Tuning a minibinder against a pyridoxamine 5'-phosphate oxidase domain

A methionine on one of the target's loops offers a flexible, greasy side chain that two binder helices approach together. Beside it lie strands bearing hydrophobic residues, with arginines around the edges. The target is a pyridoxamine 5'-phosphate oxidase N-terminal domain-containing protein from Acidimicrobiales, and the binder is a 78-residue, three-helix miniprotein. Every structure and outcome here is computed, and none comes from an experiment.

Target: MFVIPIPESHVALVSKPHGCIISTTTPSGLIQSTAMWFLYDDGKIKFSLIGHRKKFRNLEANPACTFFLMNPTNMSNVIEVRGTASIEPDADRAFVTKVRAQYGADGPPSDGPDDHRYIVTIDPARINTIPR

Starting binder: HEFSLSSLSEEELERLRREQAEALEELLEAARRGQIYLDPDVMRFFEQMLELMKSGMTPEEVLRIWESFMEDMEDEDN

Each trial mutates the binder and compares it with the reference, the best design so far, which is initially the starting binder.

Trial 1 makes Leu38→Ile and Asp39→Tyr in the loop after helix 1. Leu38 rests against target Phe68, and Asp39 hydrogen-bonds to target Ser33. The way I see it, the pair is a loss for predicted binding. Ile38 keeps its contact and Tyr39 bonds to the backbone of target Ile31, but binder Leu27 leaves target Phe68 and binder Gln35 loses its bond to target Arg82. The new shapes may unsettle the loop.

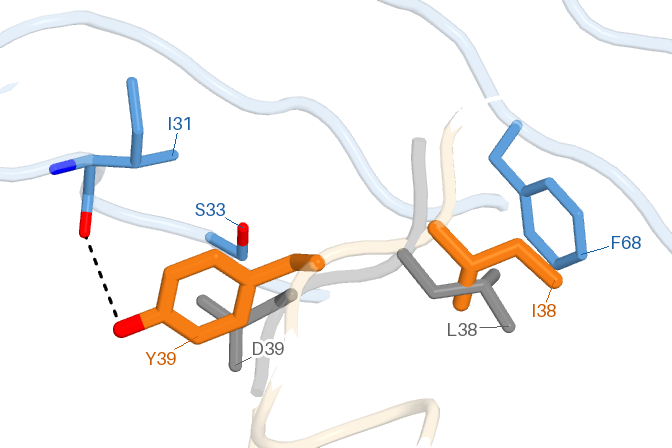
Asp39→Tyr and Leu38→Ile near target Ile31, Ser33 and Phe68, with old side chains in gray, new ones in orange and target residues in blue. Dashes in these pictures mark polar contacts in a single prediction; a bond that most other predictions lack is treated as absent in the text.

Trial 2 combines Asp39→His, again at the contact with target Ser33, and Trp66→Met in helix 3, where the indole lies against target Met70 and Pro72. Next to the reference, this variant is predicted to bind far worse. No reliable pose emerges. Losing the broad aromatic face could be responsible, as could the histidine.

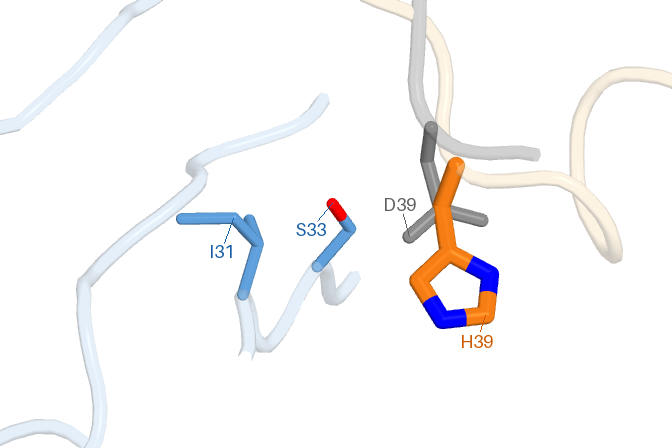
Asp39→His near target Ile31 and Ser33.

Trial 3 tries Gln35→Glu and Tyr37→Pro. The backbone of loop residue Gln35 bonds to target Arg82 and Asn128, while Tyr37 touches target Ile31 and bonds through its backbone to target Glu80. In the model, the pair renders the binder far less sticky, and its placement becomes uncertain. Proline lacks an amide hydrogen and restricts the backbone, so it probably disrupts this loop's bonding.

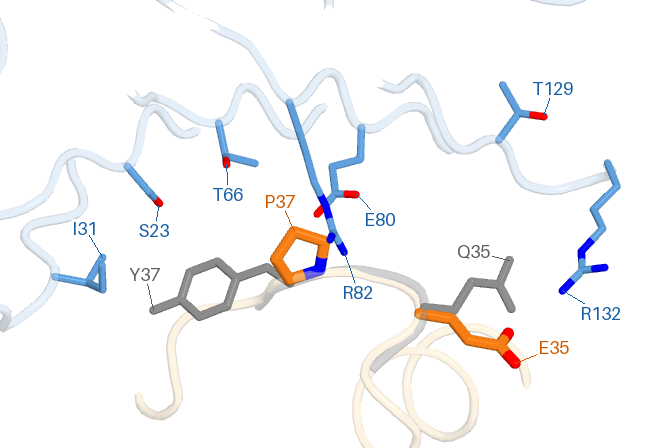
Tyr37→Pro and Gln35→Glu, laid onto the reference pose, near target Ile31, Glu80, Arg82 and Arg132.

Trial 4 repeats Gln35→Glu, now with Asp75→Lys in the binder's tail, where the aspartate hydrogen-bonds to target Thr34. I read this as a non-event for predicted binding. Glu35 keeps the bond to target Asn128 and forms a salt bridge with target Arg132. Lys75 finds no lasting partner, and binder Glu76 loses its salt bridge to target Arg53. Gains and losses may cancel, and the tolerated glutamate points toward proline as the problem in trial 3.

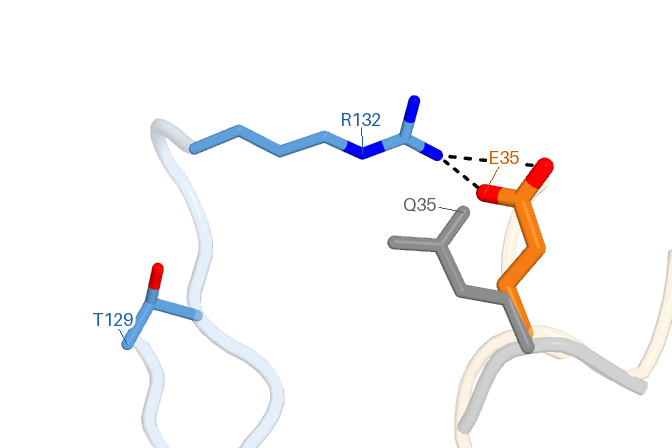
Gln35→Glu near target Thr129 and Arg132.

Trial 5 introduces Leu27→Tyr and Asp77→Pro. Leu27, in helix 1, nestles against target Phe68, Val78 and Ile130. Asp77, in the tail, touches target Leu49, bonds to target Ile50 and Arg117, and pairs with the charge of target Arg53. Compared with the reference, predicted binding is far worse, with no credible docked arrangement. Tyrosine may crowd the hydrophobic patch, or proline may distort the tail.

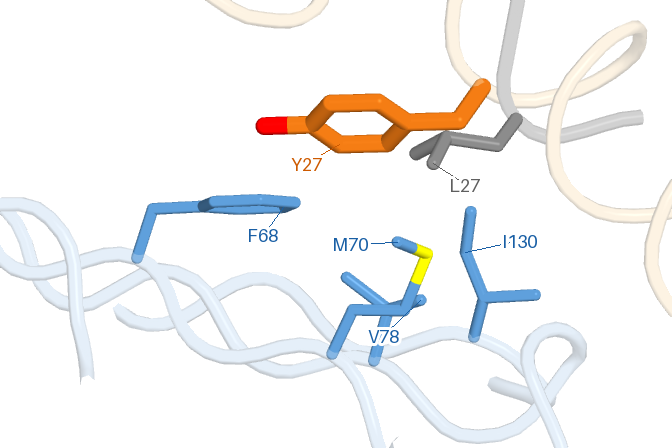
Leu27→Tyr near target Phe68, Met70, Val78 and Ile130.

Trial 6 pairs Gly34→Leu with Met73→Gln. Loop residue Gly34 only grazes target Arg82. Met73, ending helix 3, lies against target Ile21, Ser33, Thr34 and Ala35 and shares a backbone bond with that alanine. The mutations make the modelled binder much less sticky, and the complex cannot be placed with confidence. Glutamine brings polarity to a greasy contact, while leucine may forbid a turn that glycine allows.

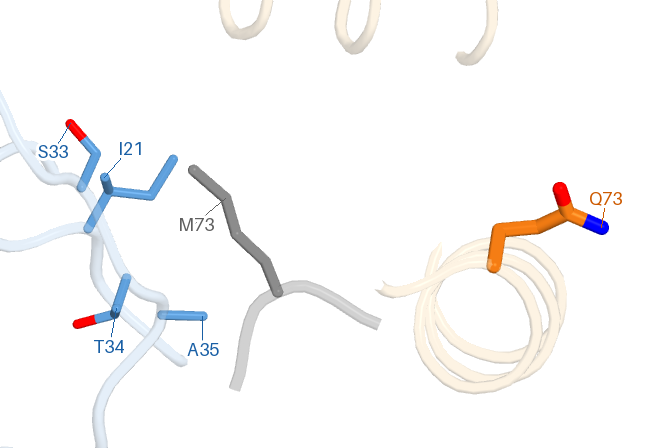
Met73→Gln, laid onto the reference pose, near target Ile21, Ser33, Thr34 and Ala35.

Trial 7 makes Asp39→Ser, shortening the partner of target Ser33, and Val62→Pro in helix 3, where the valine just brushes target Met75. As I see it, predicted binding takes a loss. Ser39 hardly reaches target Ser33, and Pro62 remains marginal to the interface. The missing hydrogen bond may contribute, but proline inside a helix is also a plausible cause.

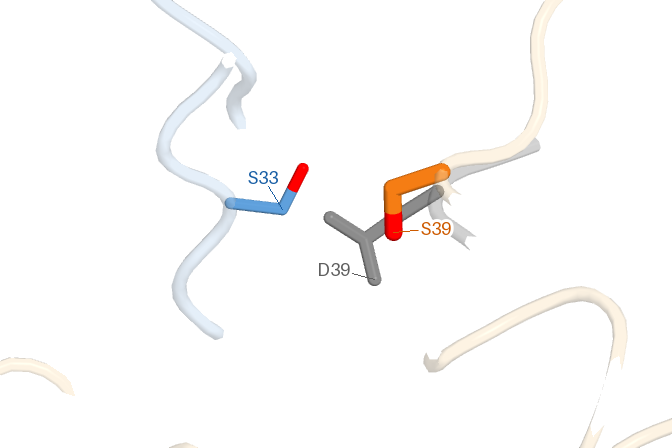
Asp39→Ser near target Ser33.

Trial 8 tests Ile36→Phe and Phe46→Val. Loop residue Ile36 contacts target Phe68, Glu80 and Ile130, and Phe46 in helix 2 meets target Phe68 and Met70. Next to the reference, the variant is expected to bind about equally well. Phe36 extends to target Val78, Asn128 and Thr129, whereas Val46 falls out of contact and binder Leu27 leaves target Val78. The larger ring may make up for packing lost elsewhere.

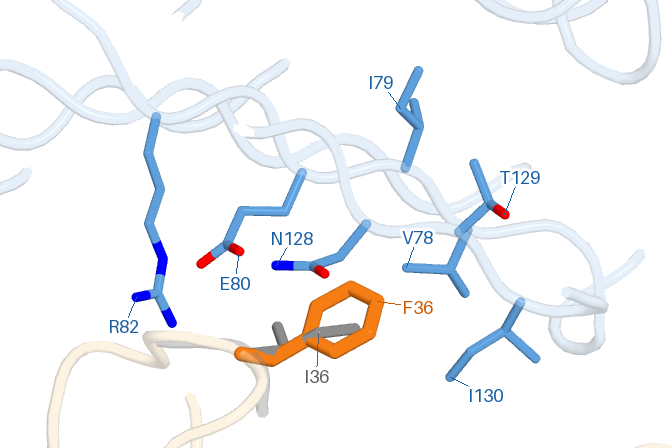
Ile36→Phe near target Val78, Glu80, Asn128, Thr129 and Ile130.

Trial 9 brings Tyr37→Asn and Glu76→Leu. The tyrosine covers target Ile31, and the tail glutamate forms a salt bridge with target Arg53. In the prediction, they leave the binder less sticky. Asn37 keeps the backbone bond to target Glu80 but trades target Ile31 for Arg82, and Leu76 scarcely meets target Arg53. Since trial 4 loses that salt bridge at no net cost, the missing ring may matter more.

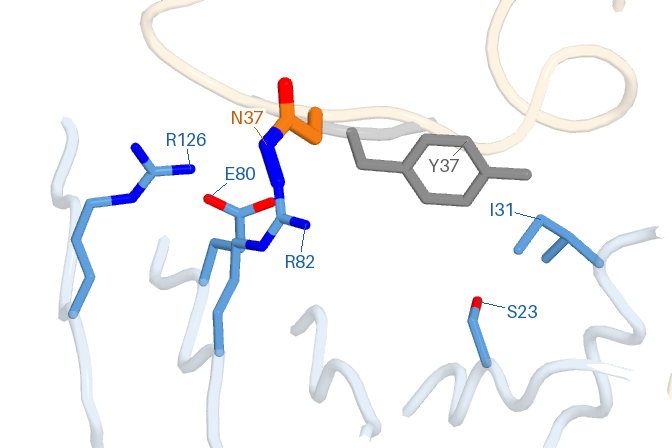
Tyr37→Asn near target Ser23, Ile31, Glu80 and Arg82.

Trial 10 combines Gln20→Glu and Phe46→Pro. Gln20, in helix 1, leans on target Met75 and hydrogen-bonds to its backbone, while Phe46 touches target Phe68 and Met70. To my eye this is a large loss for predicted binding, and no dependable pose results. Valine is tolerated at binder position 46 in trial 8, so helix disruption by proline seems likelier than simple loss of the ring. Glutamate also cannot donate a hydrogen bond as glutamine can.

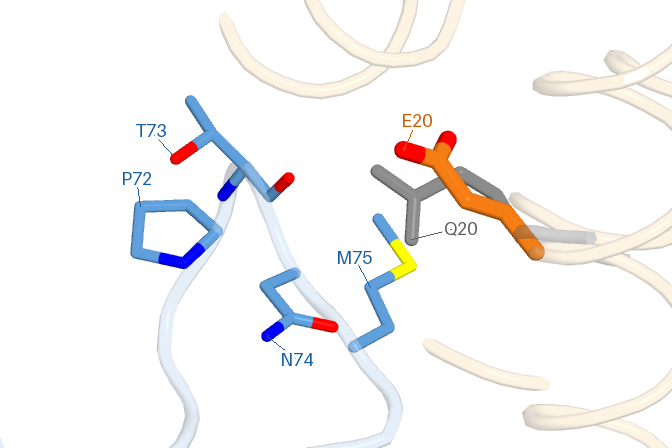
Gln20→Glu, laid onto the reference pose, near target Pro72, Thr73, Asn74 and Met75.

Trial 11 makes Leu27→Glu, over target Phe68, Val78 and Ile130, and Asn78→Gln at the binder's terminus, which touches target Met36 and Trp37 and bonds to the latter's backbone. Against the reference, the variant is predicted to bind far worse, without a trustworthy pose. Burying a charge among hydrophobic side chains is costly, which makes Glu27 the likelier culprit.

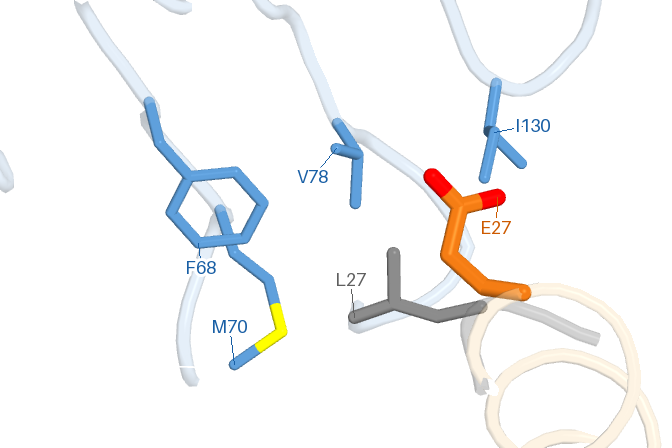
Leu27→Glu, laid onto the reference pose, near target Phe68, Met70, Val78 and Ile130.

Trial 12 tries Glu26→Gln in helix 1 and Glu74→Asp in the tail. Glu26 skims target Ile130, and Glu74 skims target Ala35 and Trp37. These mutations render the computed binder less sticky. Gln26 has no persistent contact, and Asp74 keeps only a faint one with target Ala35. Such small contact changes do not really explain the result.

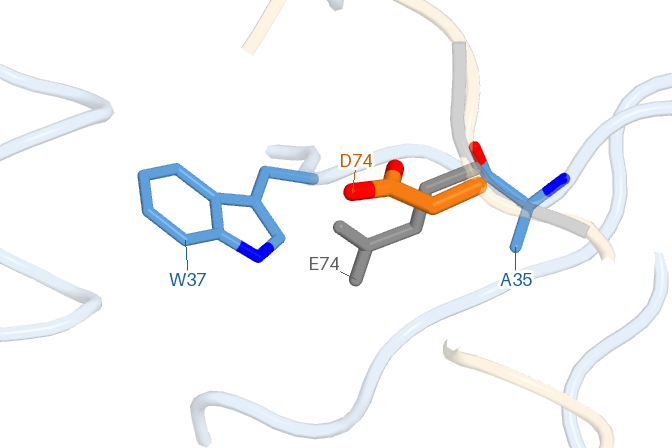
Glu74→Asp near target Ala35 and Trp37.

Trial 13 pairs Gln20→Asn, shortening the amide that bonds to target Met75, with Glu51→Gln, at a helix 2 position away from the target. The way I see it, this is a gain for predicted binding, and both mutations enter the reference. Asn20 keeps the same contacts, Gln51 makes none, and binder Leu5 now reaches target Thr73. A shorter amide might seat the helix better, or removing a charge might help indirectly, but the contacts cannot decide between them.

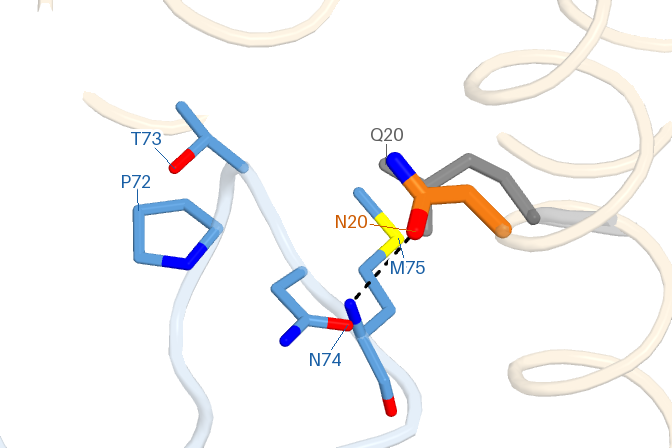
Gln20→Asn near target Pro72, Thr73, Asn74 and Met75.

Trial 14 introduces Ala30→Leu and Glu74→Met. Ala30, in helix 1, makes no regular contact, while Glu74 in the current reference touches target Ala35. Next to that reference, the variant is predicted to bind better, so both mutations are carried forward. Leu30 reaches target Ile130, and Met74 spreads across target Ala35, Met36 and Trp37. Each plausibly buries more hydrophobic surface, though their shares are unknown.

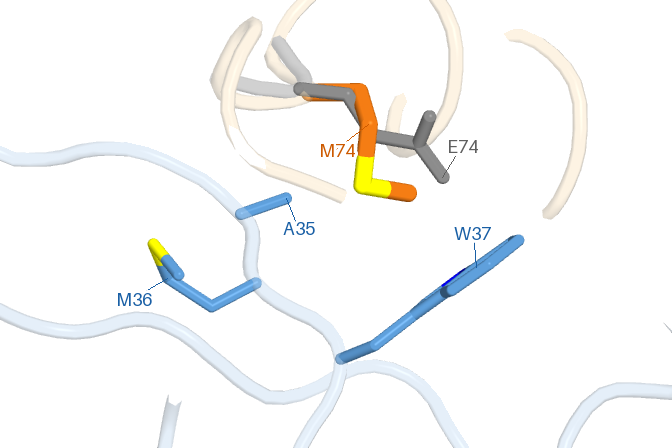
Glu74→Met near target Ala35, Met36 and Trp37.

Trial 15 tests Leu38→Phe, against target Phe68, and Trp66→Tyr, against target Met70 and Pro72. In the model, the binder becomes less sticky. Both new rings keep those partners, but helix 1 suffers: binder Ala23, Leu27 and Leu30 lose target Met75, Val78 and Ile130, respectively. One of the rings may be shifting the helix, at a cost that new contacts from binder Glu26 and Tyr37 do not repay.

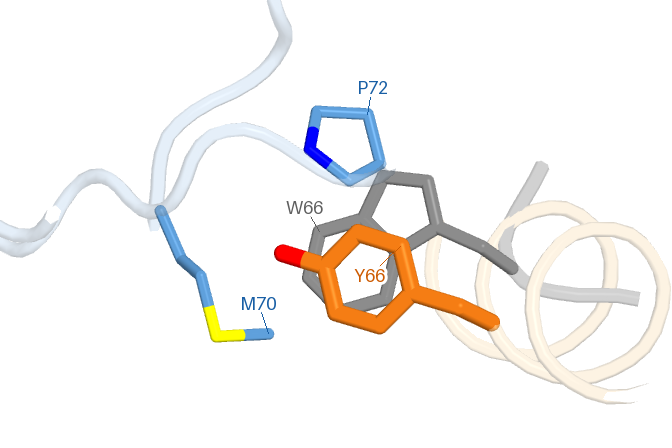
Trp66→Tyr near target Met70 and Pro72.

Trial 16 makes Glu2→Asp, which lies off the interface, and Asn78→Gly, removing the side chain beside target Met36 and Trp37. I count the pair as a non-event for predicted binding. Asp2 remains unengaged, Gly78 only brushes target Trp37, and binder Asp39 loses its bond to target Ser33. Neither the terminal contacts nor that bond appears essential, which also strengthens the suspicion of Glu27 in trial 11.

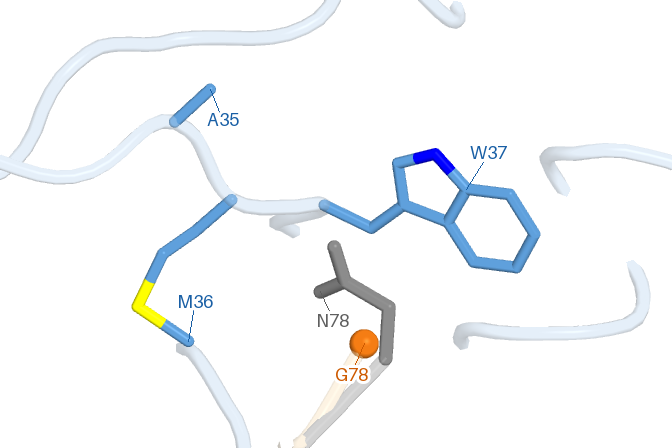
Asn78→Gly near target Ala35, Met36 and Trp37.

Trial 17 returns to Leu38→Phe, against target Phe68, and adds Phe3→Val in the N-terminal loop, where the ring has no stable target partner. Relative to the reference, predicted binding is far worse. Val3 grazes target Thr73 and Phe38 keeps its contact, yet the same helix 1 contacts vanish as in trial 15. The repeat suggests that Phe38 is too bulky, although Val3 may add to the damage.

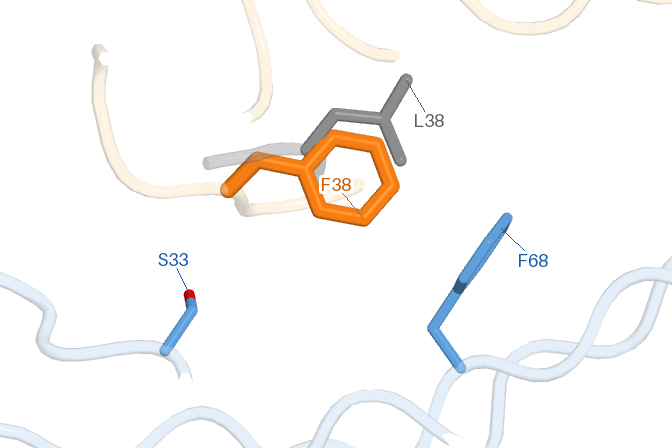
Leu38→Phe near target Ser33 and Phe68.

Trial 18 combines Asp75→Ser and Asp77→Asn. Asp75 now contacts target Thr34 and Met36 and shares a backbone bond with target Ala35, while Asp77 bonds to target Ile50, Arg53 and Arg117. The mutations leave the modelled binder no more or less sticky. Ser75 gives up target Thr34 and Asn77 loses the salt bridge, but the bonds to target Ala35, Ile50 and Arg117 survive. Bonds involving the backbone may hold the tail more than these charges do.

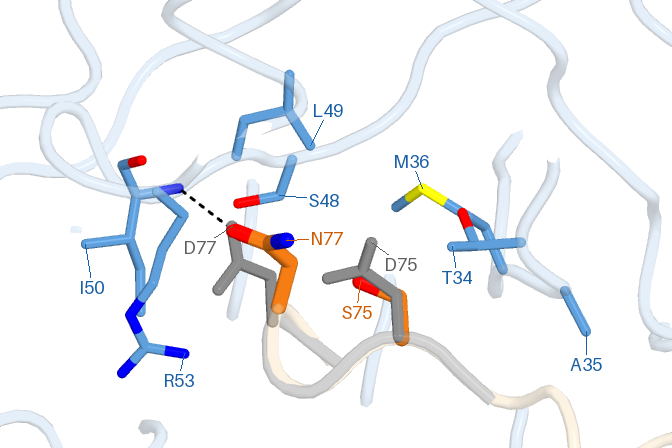
Asp77→Asn and Asp75→Ser near target Thr34, Ala35, Met36, Leu49, Ile50 and Arg53.

Trial 19 makes Ala23→Leu and Gln35→Leu. Ala23, in helix 1, sits against target Met75 and Ser76, and the Gln35 backbone bonds to target Arg82 and Asn128. In my reading, this is a large loss for predicted binding. Leu23 keeps only target Ser76, Leu35 loses its bonds, and binder Asn20 no longer bonds to target Met75. The larger residue at binder position 23 may wedge the helix away, while leucine may suit the polar surroundings of position 35 poorly.

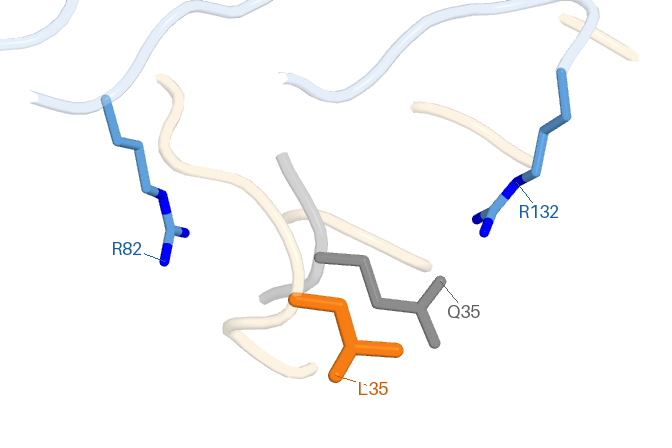
Gln35→Leu near target Arg82 and Arg132.

The best design is the one from trial 14, carrying Gln20→Asn, Ala30→Leu, Glu51→Gln and Glu74→Met. It is predicted to bind far better than the starting binder, with a confidently modelled interface.

Final binder: HEFSLSSLSEEELERLRRENAEALEELLELARRGQIYLDPDVMRFFEQMLQLMKSGMTPEEVLRIWESFMEDMMDEDN

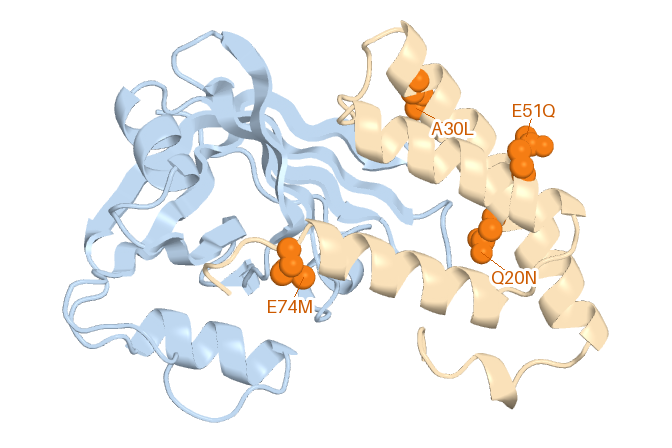
The final complex, with the target in pale blue, the binder in pale orange and side chains that differ from the start as orange spheres.

Because the mutations come in pairs, each preference remains an inference. The predictions favor closely fitted hydrophobic cover over target Phe68, Val78 and Ile130, supplied by binder Leu27, Leu30, Ile36 and Leu38. Phenylalanine at binder position 36 is tolerated alongside valine at 46. At the loop bearing target Met75, they favor a short amide at binder position 20 and a small residue at 23, with Trp66 covering target Met70 and Pro72 nearby. Binder Met70, Met73 and Met74 provide flexible, nonpolar contacts around target Ile21 and Ala35 through Trp37.

The favored polar contacts largely involve the backbone: binder positions 35 and 37 bond to target Arg82, Asn128 and Glu80, and the tail bonds to target Ala35, Ile50 and Arg117. A polar residue at binder position 35, tyrosine at 37 and aspartate at 39 are the safer choices, while the side chains at 75, 77 and 78 appear more forgiving. The predictions argue against proline in the helices or bonded loops, a charge or large ring at binder position 27, and extra bulk at 23 or 38.